# Nanobody variants against ribosomal protein uS15

The target was small ribosomal subunit protein uS15 from Ureaplasma urealyticum serovar 10: MAVSKQQKHDLTVKFGGSASNTGKTEVQVAILSAEIDSLTTHMIENKKDKASKRGLYKKVAQRKKLLSYLQRVDIERYRALIKELNLRG

The starting nanobody, numbered sequentially along its chain, was: QVQLVESGGGLVQAGGSLRLSCAASGSTSGLIIMGWYRQAPGKERELVAAILLDGPVIYYADSVKGRFTISRDNAKNTVYLQMNSLKPEDTAVYYCAADDIETREEYWGQGTQVTVSS

Structure prediction before any mutation:
């Protein structure tokens, strides 16, 4: 199941402090994390779907890029975010 | 290169428990999903459980839900399968598998035998 508009809205409010703060790094990472979770569930259930596997890999790479950026510019926000999302450091 | 080493298999009475371990070594930073498959004699290999290493996603086959628990220790690059209430139908070779996002490779262990006697 893809991440819905309502889920994106709720994540934007939670991580961005308002529904309009869609550009904040933590918001983008949170949305990517939800998409990764959804794609992982789909890929596991449909192991022959190679397109889903490629999509998952692409989003994981995108999230890693954003996390590396956040780590360089604000280590305390980075630490808080990986803890909140239960990500490897 | 990633190497997967399974341990914890053996012979157990029906109703008993076993805990399998799968330790990953080598260039493990790209691993994203690890899981357990099993293959009984004359049957196709089937997915038993899988876990996303960077997030909350866990999968169980319907045949093991409520009896098996997958968990991870990211510091040790190790995934565990706690198998409770074992049945003779669970008898199989259990294989650890991992997917790597950086190399795009699937890695497999050599397997560990689990035999459940009635």

All structures and binding changes described here were predicted by computation, and none was observed experimentally.

1. L52->P in CDR2 came with I101->L in CDR3. L52 had rested against target T40, and I101 against target Y57 and V60. The variant was a poorer predicted binder than the starting design, and its placement on the target was uncertain. Proline removes a backbone NH and may have distorted CDR2, though the two swaps were not separated.

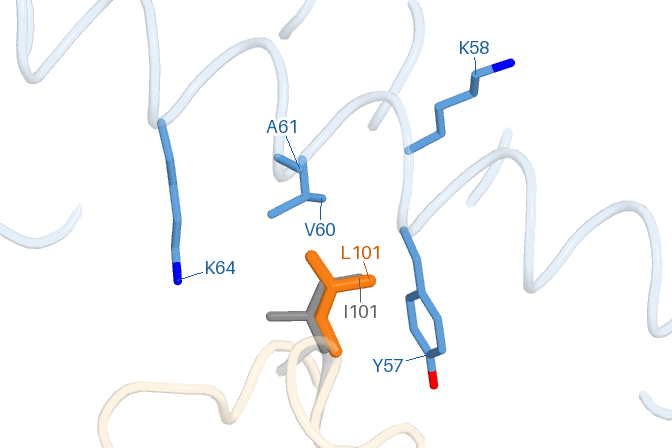
I101->L near target Y57 and V60, overlaid on the earlier pose, with the old side chain gray, the new orange and target residues blue. These views use one predicted model apiece and draw its polar contacts as dashes; a bond that most other predictions lack is treated as absent in the text.

2. D100->F and E102->Y put aromatic rings in CDR3, where D100 had grazed target Y57 and E102 had formed a salt bridge with target K64. Predicted affinity fell, and no reliable docking emerged. The salt bridge was necessarily gone, and the loop may also have struggled to accommodate two rings.

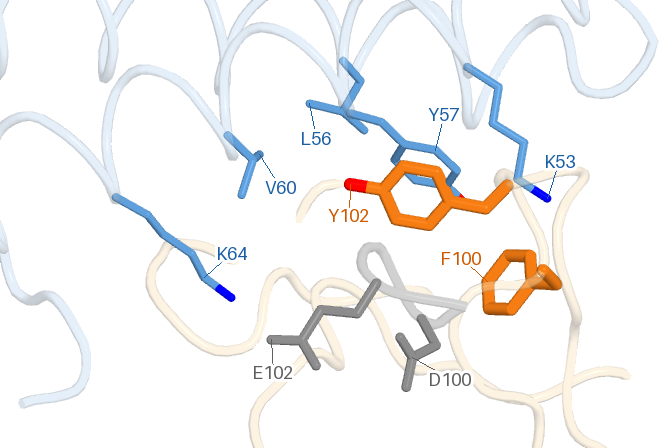
D100->F and E102->Y, overlaid on the earlier pose, near target Y57 and K64.

3. This variant combined T28->V in CDR1 with G55->I and Y59->F in CDR2. T28 had brushed target R88, G55 had lightly met target D37, N86 and L87, and Y59 had leaned on target I44. The modelled interaction got weaker, with no dependable binding geometry. One possible cause was a branched side chain in a turn that relied on glycine's flexibility.

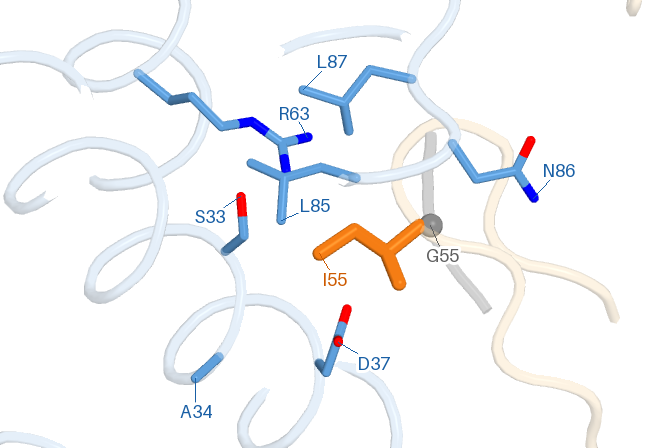
G55->I, overlaid on the earlier pose, near target D37, N86 and L87.

4. L52->Q was paired with E102->R, replacing the leucine against target T40 and the glutamate bridged to target K64. Predicted affinity rose, and this variant became the current lead. Q52 kept the T40 contact and hydrogen-bonded to both target D37 and T40, suggesting that an amide suited this polar stretch of helix. That probably outweighed R102 sitting near the like-charged K64 and binder D54 losing its backbone hydrogen bond to target R63. Binder R104 also lost an unfavorable approach to target R54.

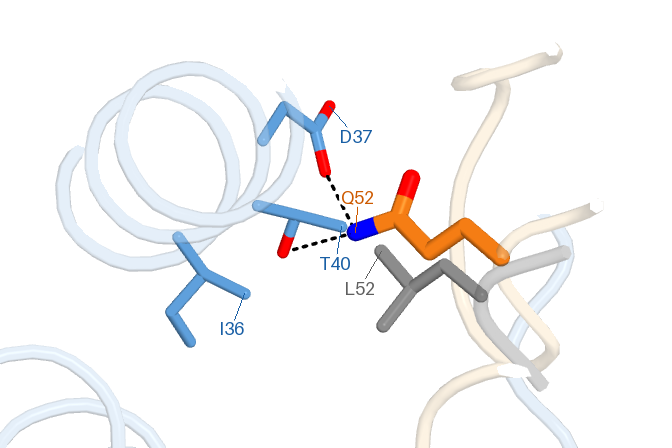
L52->Q with target I36, D37 and T40.

5. L31->E in CDR1 and L53->H in CDR2 both bordered target R88, which L31 had hydrogen-bonded through its backbone and L53 had lain against. Predicted affinity decreased sharply from the current lead, and the complex could not be modelled with confidence. Although glutamate might seem a natural partner for arginine, these leucines may have supplied nonpolar support that the loops needed.

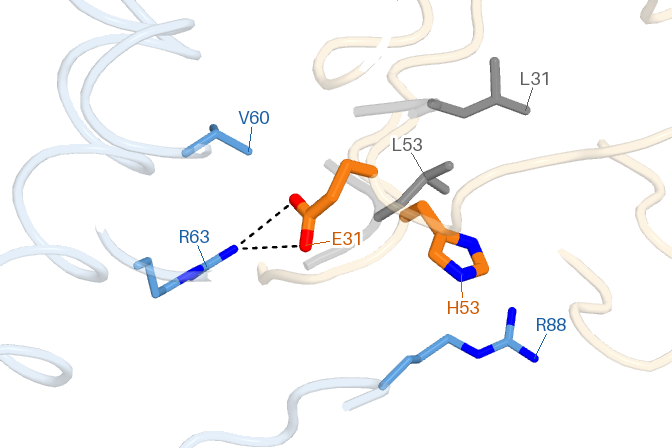
L31->E and L53->H with target V60, R63 and R88.

6. L31->I and I33->V were conservative CDR1 swaps. L31 had made the backbone hydrogen bond to target R88, while I33 had covered target T40, M43 and I44. The result was a better predicted binder and took over as the current lead. I31 kept the hydrogen bond, and V33 still met M43 and I44 but no longer T40. Binder D99 gained contact with M43, while Q52 lost its hydrogen bond to T40. The smaller valine may have eased the fit against the helix, but the contacts offered no clear explanation.

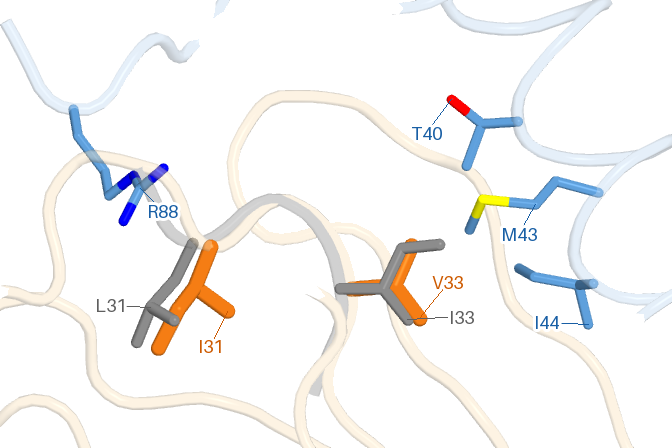
L31->I and I33->V with target T40, M43, I44 and R88.

7. T28->I, I58->T and R104->L touched all three CDRs. T28 had skimmed target R88, I58 had no consistent partner, and R104 had sat near the like-charged target R54. Predicted affinity was essentially unchanged, so the current lead stayed. I28 and T58 behaved like their predecessors, while L104 lay against target K50 and K53. Binder I101 reached target M43 as D99 left it, and binder E106 met target K47. The contacts were thus rearranged without an evident net benefit.

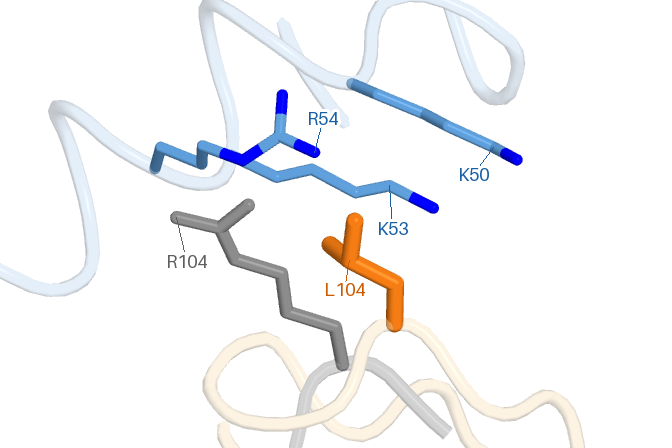
R104->L with target K50, K53 and R54.

8. In CDR2, L53->Y and P56->E replaced a leucine against target R88 and a proline against target D37. The modelled interaction got much weaker, and the binding orientation was doubtful. Glutamate could have been repelled by D37, and losing proline or adding a bulky ring could have upset the turn.

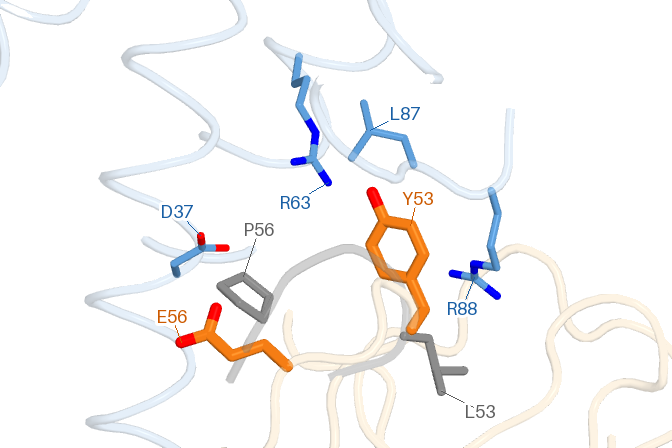
L53->Y and P56->E, overlaid on the earlier pose, near target D37 and R88.

9. D54->G and P56->G in CDR2 came with R102->D in CDR3. D54 had held target R88 through a salt bridge, close packing and a hydrogen bond to its backbone. P56 had rested on target D37, and R102 had no stable partner. Predicted affinity decreased. G54 only grazed target R63 and N86 through R88, and G56 scarcely reached D37. D102 formed a salt bridge with target K64, which apparently could not compensate for a stripped, more flexible CDR2.

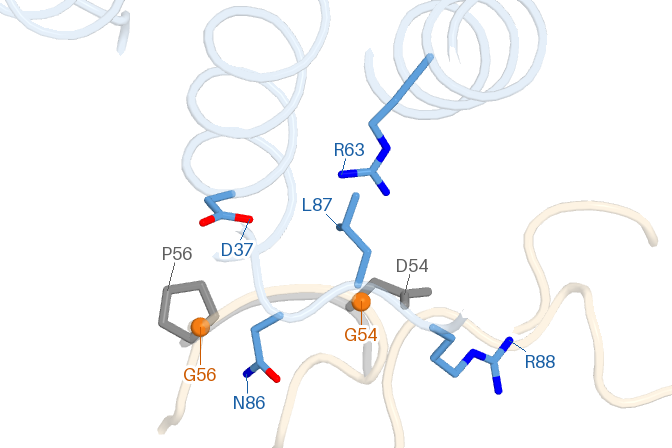
D54->G and P56->G with target D37, R63 and R88.

10. Q52->K and R102->M changed the glutamine that hydrogen-bonded to target D37 and lay against T40, along with the unengaged arginine. This was a much poorer predicted binder, with no trustworthy placement. Lysine could in principle pair with D37, but its extra reach and a positive charge near target R63 may have suited the site less than a neutral amide.

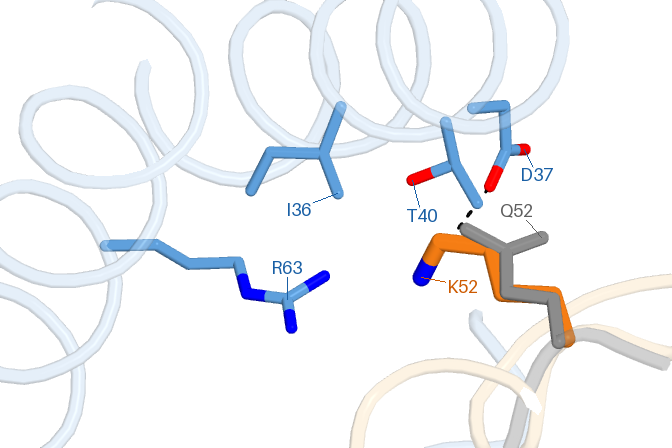
Q52->K with target D37, T40 and R63.

11. S29->T in CDR1 accompanied D54->G and G55->T. S29 had brushed target R88, D54 had been bonded to it, and G55 had lightly touched target D37 and N86. Predicted affinity fell steeply, and the model did not settle on a convincing complex. Removing the side chain at 54 again gave up its hold on R88, and a branched residue at 55 may have strained the turn.

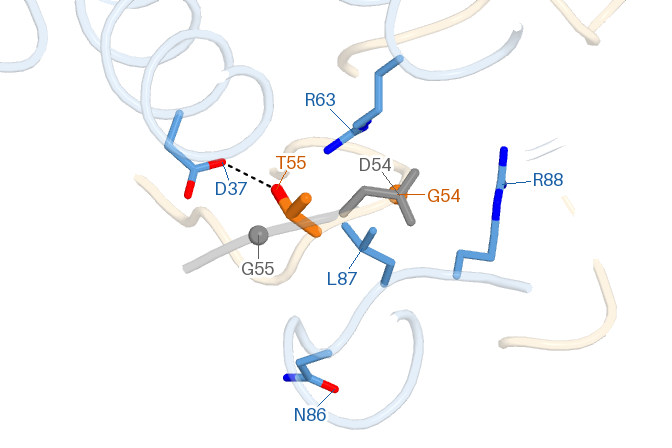
D54->G and G55->T with target D37, N86 and R88.

12. Q52->Y, G55->F and P56->L enlarged three CDR2 residues. All had touched target D37, Q52 through a hydrogen bond; Q52 had also met target T40, and G55 had grazed target N86. The modelled interaction became far weaker and its geometry unreliable. So much added bulk probably crowded a loop lying close to the helix.

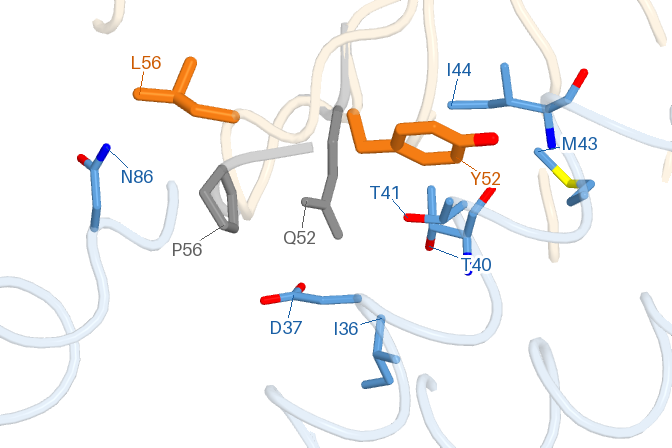
Q52->Y and P56->L, overlaid on the earlier pose, near target D37 and T40.

13. D54->N was combined with D99->E and I101->L in CDR3. D54 had been salt-bridged and hydrogen-bonded to target R88, D99 had touched target M43 and paired with K47, and I101 had covered target L56, Y57 and V60. Predicted affinity increased, making this the current lead. N54 gave up the salt bridge but stayed against R88, hydrogen-bonded to the backbone of target R88 and G89, and bonded through its own backbone to target R63. E99 lay along target K53 and formed a salt bridge with it, while L101 spanned target M43, K53, L56 and Y57. Binder I31 and L53 lost their R88 contacts, and I32 left target L56. Asparagine's ability to donate as well as accept hydrogen bonds plausibly suited the target's tail, though any of the swaps could have contributed. The presence of L101 here also made proline the likelier culprit in variant 1.

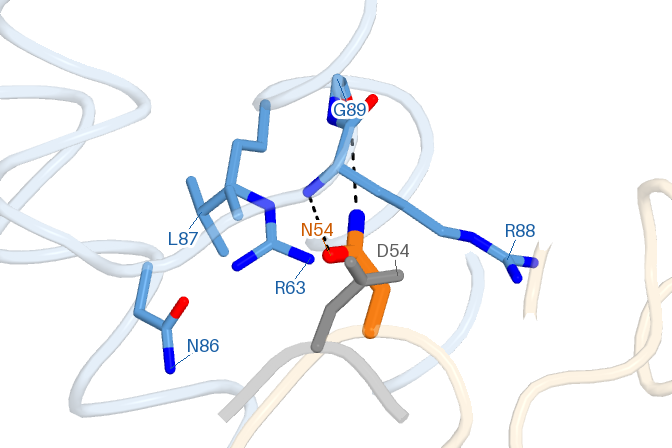
D54->N with target R63, R88 and G89.

14. V57->Q in CDR2 came with E99->D and R102->W. V57 had nestled against target D37, T40 and T41, E99 had paired with target K53, and R102 now lay against target Y57. Predicted affinity dropped heavily, leaving the docking uncertain. Glutamine may have fitted poorly in valine's compact site, and aspartate may have been too short to reach K53.

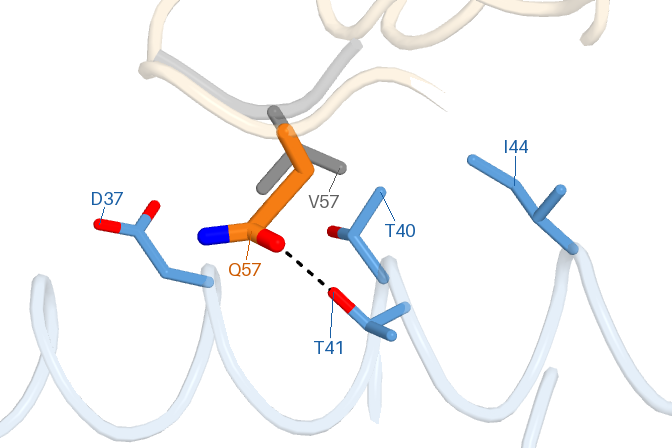
V57->Q with target D37, T40, T41 and I44.

15. I32->L and V33->L in CDR1 were joined by Y59->F. I32 had touched target V60, V33 target M43 and I44, and Y59 target I44. The variant was a far poorer predicted binder. L32 shifted to target T40 and L56, while L33 and F59 kept the same partners. Elsewhere, binder V57 lost target T41, E99 no longer lay along target K53, and L101 lost target M43. The reshaped CDR1 side chains may have nudged the nanobody out of its close fit.

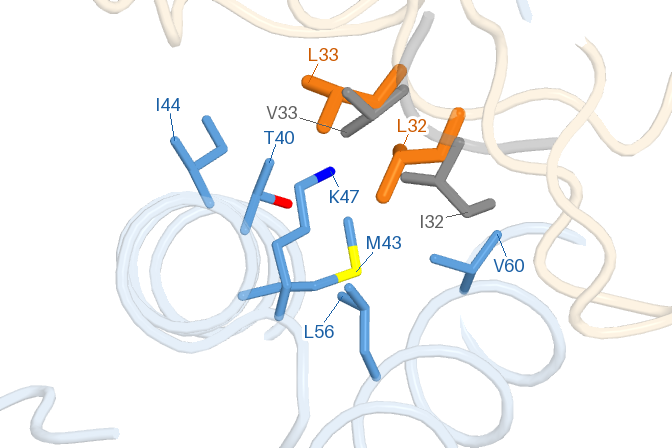
I32->L and V33->L with target T40, M43, I44, L56 and V60.

16. V33->I restored the original residue where valine had met target M43 and I44, and N54->S shortened the side chain bonded to the backbone of target R88 and G89. The modelled interaction got markedly weaker. I33 regained target T40 and Q52 recovered its hydrogen bond there, but S54 bonded only to target R63. Serine was probably too short to hold the tail, a loss the T40 contacts did not offset.

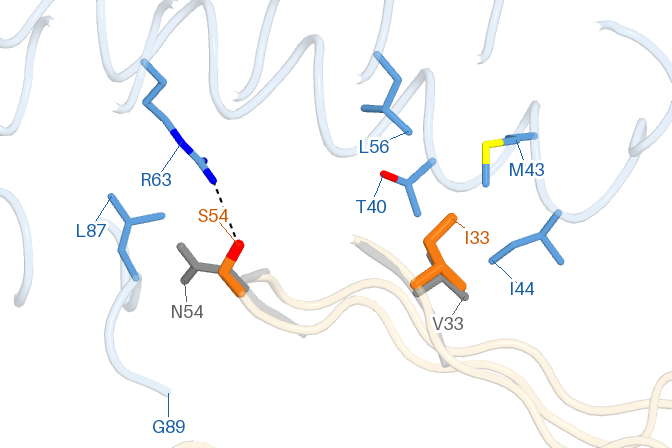
V33->I and N54->S with target T40, M43, R63 and G89.

17. N54->L and P56->M replaced the asparagine linked to target R63, R88 and G89 and the proline against target D37. Predicted affinity decreased greatly, and no credible arrangement was found. Leucine resembles asparagine in size, but its side chain cannot hydrogen-bond, and methionine may have loosened the turn.

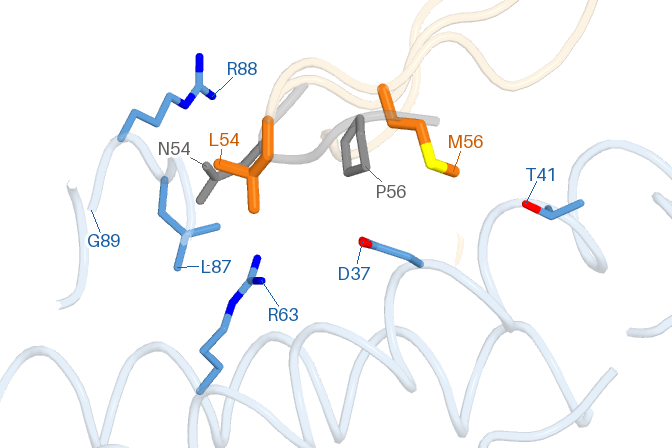
N54->L and P56->M, overlaid on the earlier pose, near target D37, R88 and G89.

18. Q52->L, N54->D and E99->D were all reversions. Q52 had hydrogen-bonded to target D37, N54 to target R63, R88 and G89, and E99 had paired with target K53. Together they gave a much poorer predicted binder whose position was uncertain. This supported the value of the three polar residues as a group, without showing which mattered most.

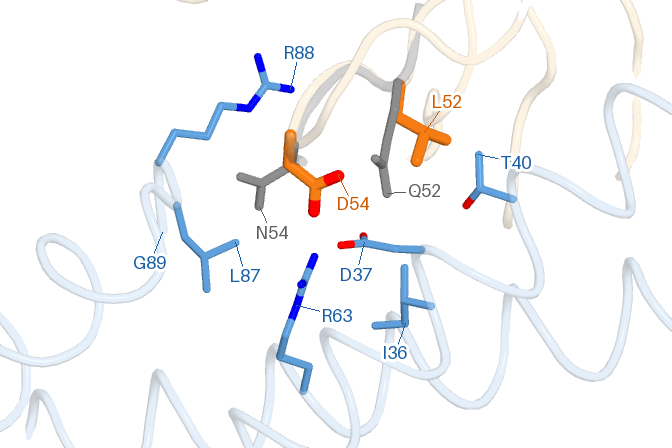
Q52->L and N54->D, overlaid on the earlier pose, near target D37, R88 and G89.

19. A50->P in CDR2 was paired with L101->V. A50 had sat against target I44, and L101 against target M43, K53, L56 and Y57. Predicted affinity fell a long way, with little confidence in the modelled complex. Proline may have disrupted the strand entering CDR2, and valine probably could not span leucine's patch.

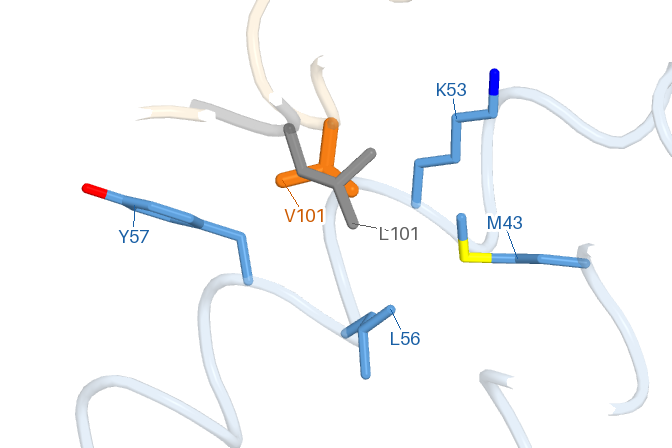
L101->V with target M43, K53, L56 and Y57.

The best design was variant 13, carrying L31->I, I33->V, L52->Q, D54->N, D99->E, I101->L and E102->R. It was a far better predicted binder than the start, with a confidently modelled interface, and its sequence was: QVQLVESGGGLVQAGGSLRLSCAASGSTSGIIVMGWYRQAPGKERELVAAIQLNGPVIYYADSVKGRFTISRDNAKNTVYLQMNSLKPEDTAVYYCAAEDLRTREEYWGQGTQVTVSS

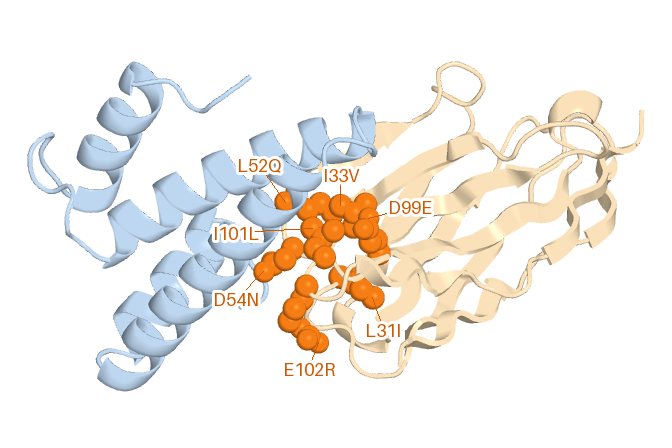
The final complex, with the target pale blue, the binder pale orange and side chains that differ from the start as orange spheres.

Against this target, the predictions favored compact nonpolar side chains on the helices and amides at the polar sites. Binder V33, A50 and Y59 met target I44, V33 and L101 shared target M43, and L101 extended to target L56 and Y57. Binder I32 covered target V60, while P56 and V57 fitted around target D37. Glutamine at binder 52 supplied a hydrogen bond to D37, asparagine at 54 held the backbone of target R88 and G89, and glutamate at 99 reached target K53. Framework Y37 and N74 added hydrogen bonds to target K47 and R88, respectively, and binder R102 rested against target Y57.

The predictions argued against prolines at binder 50 or 52, replacing G55 or P56, making L53 polar or aromatic, enlarging V33, and putting a very short or nonpolar side chain at 54. A salt bridge to target K64 appeared dispensable. Because every variant combined swaps, these preferences remain inferences about the individual positions.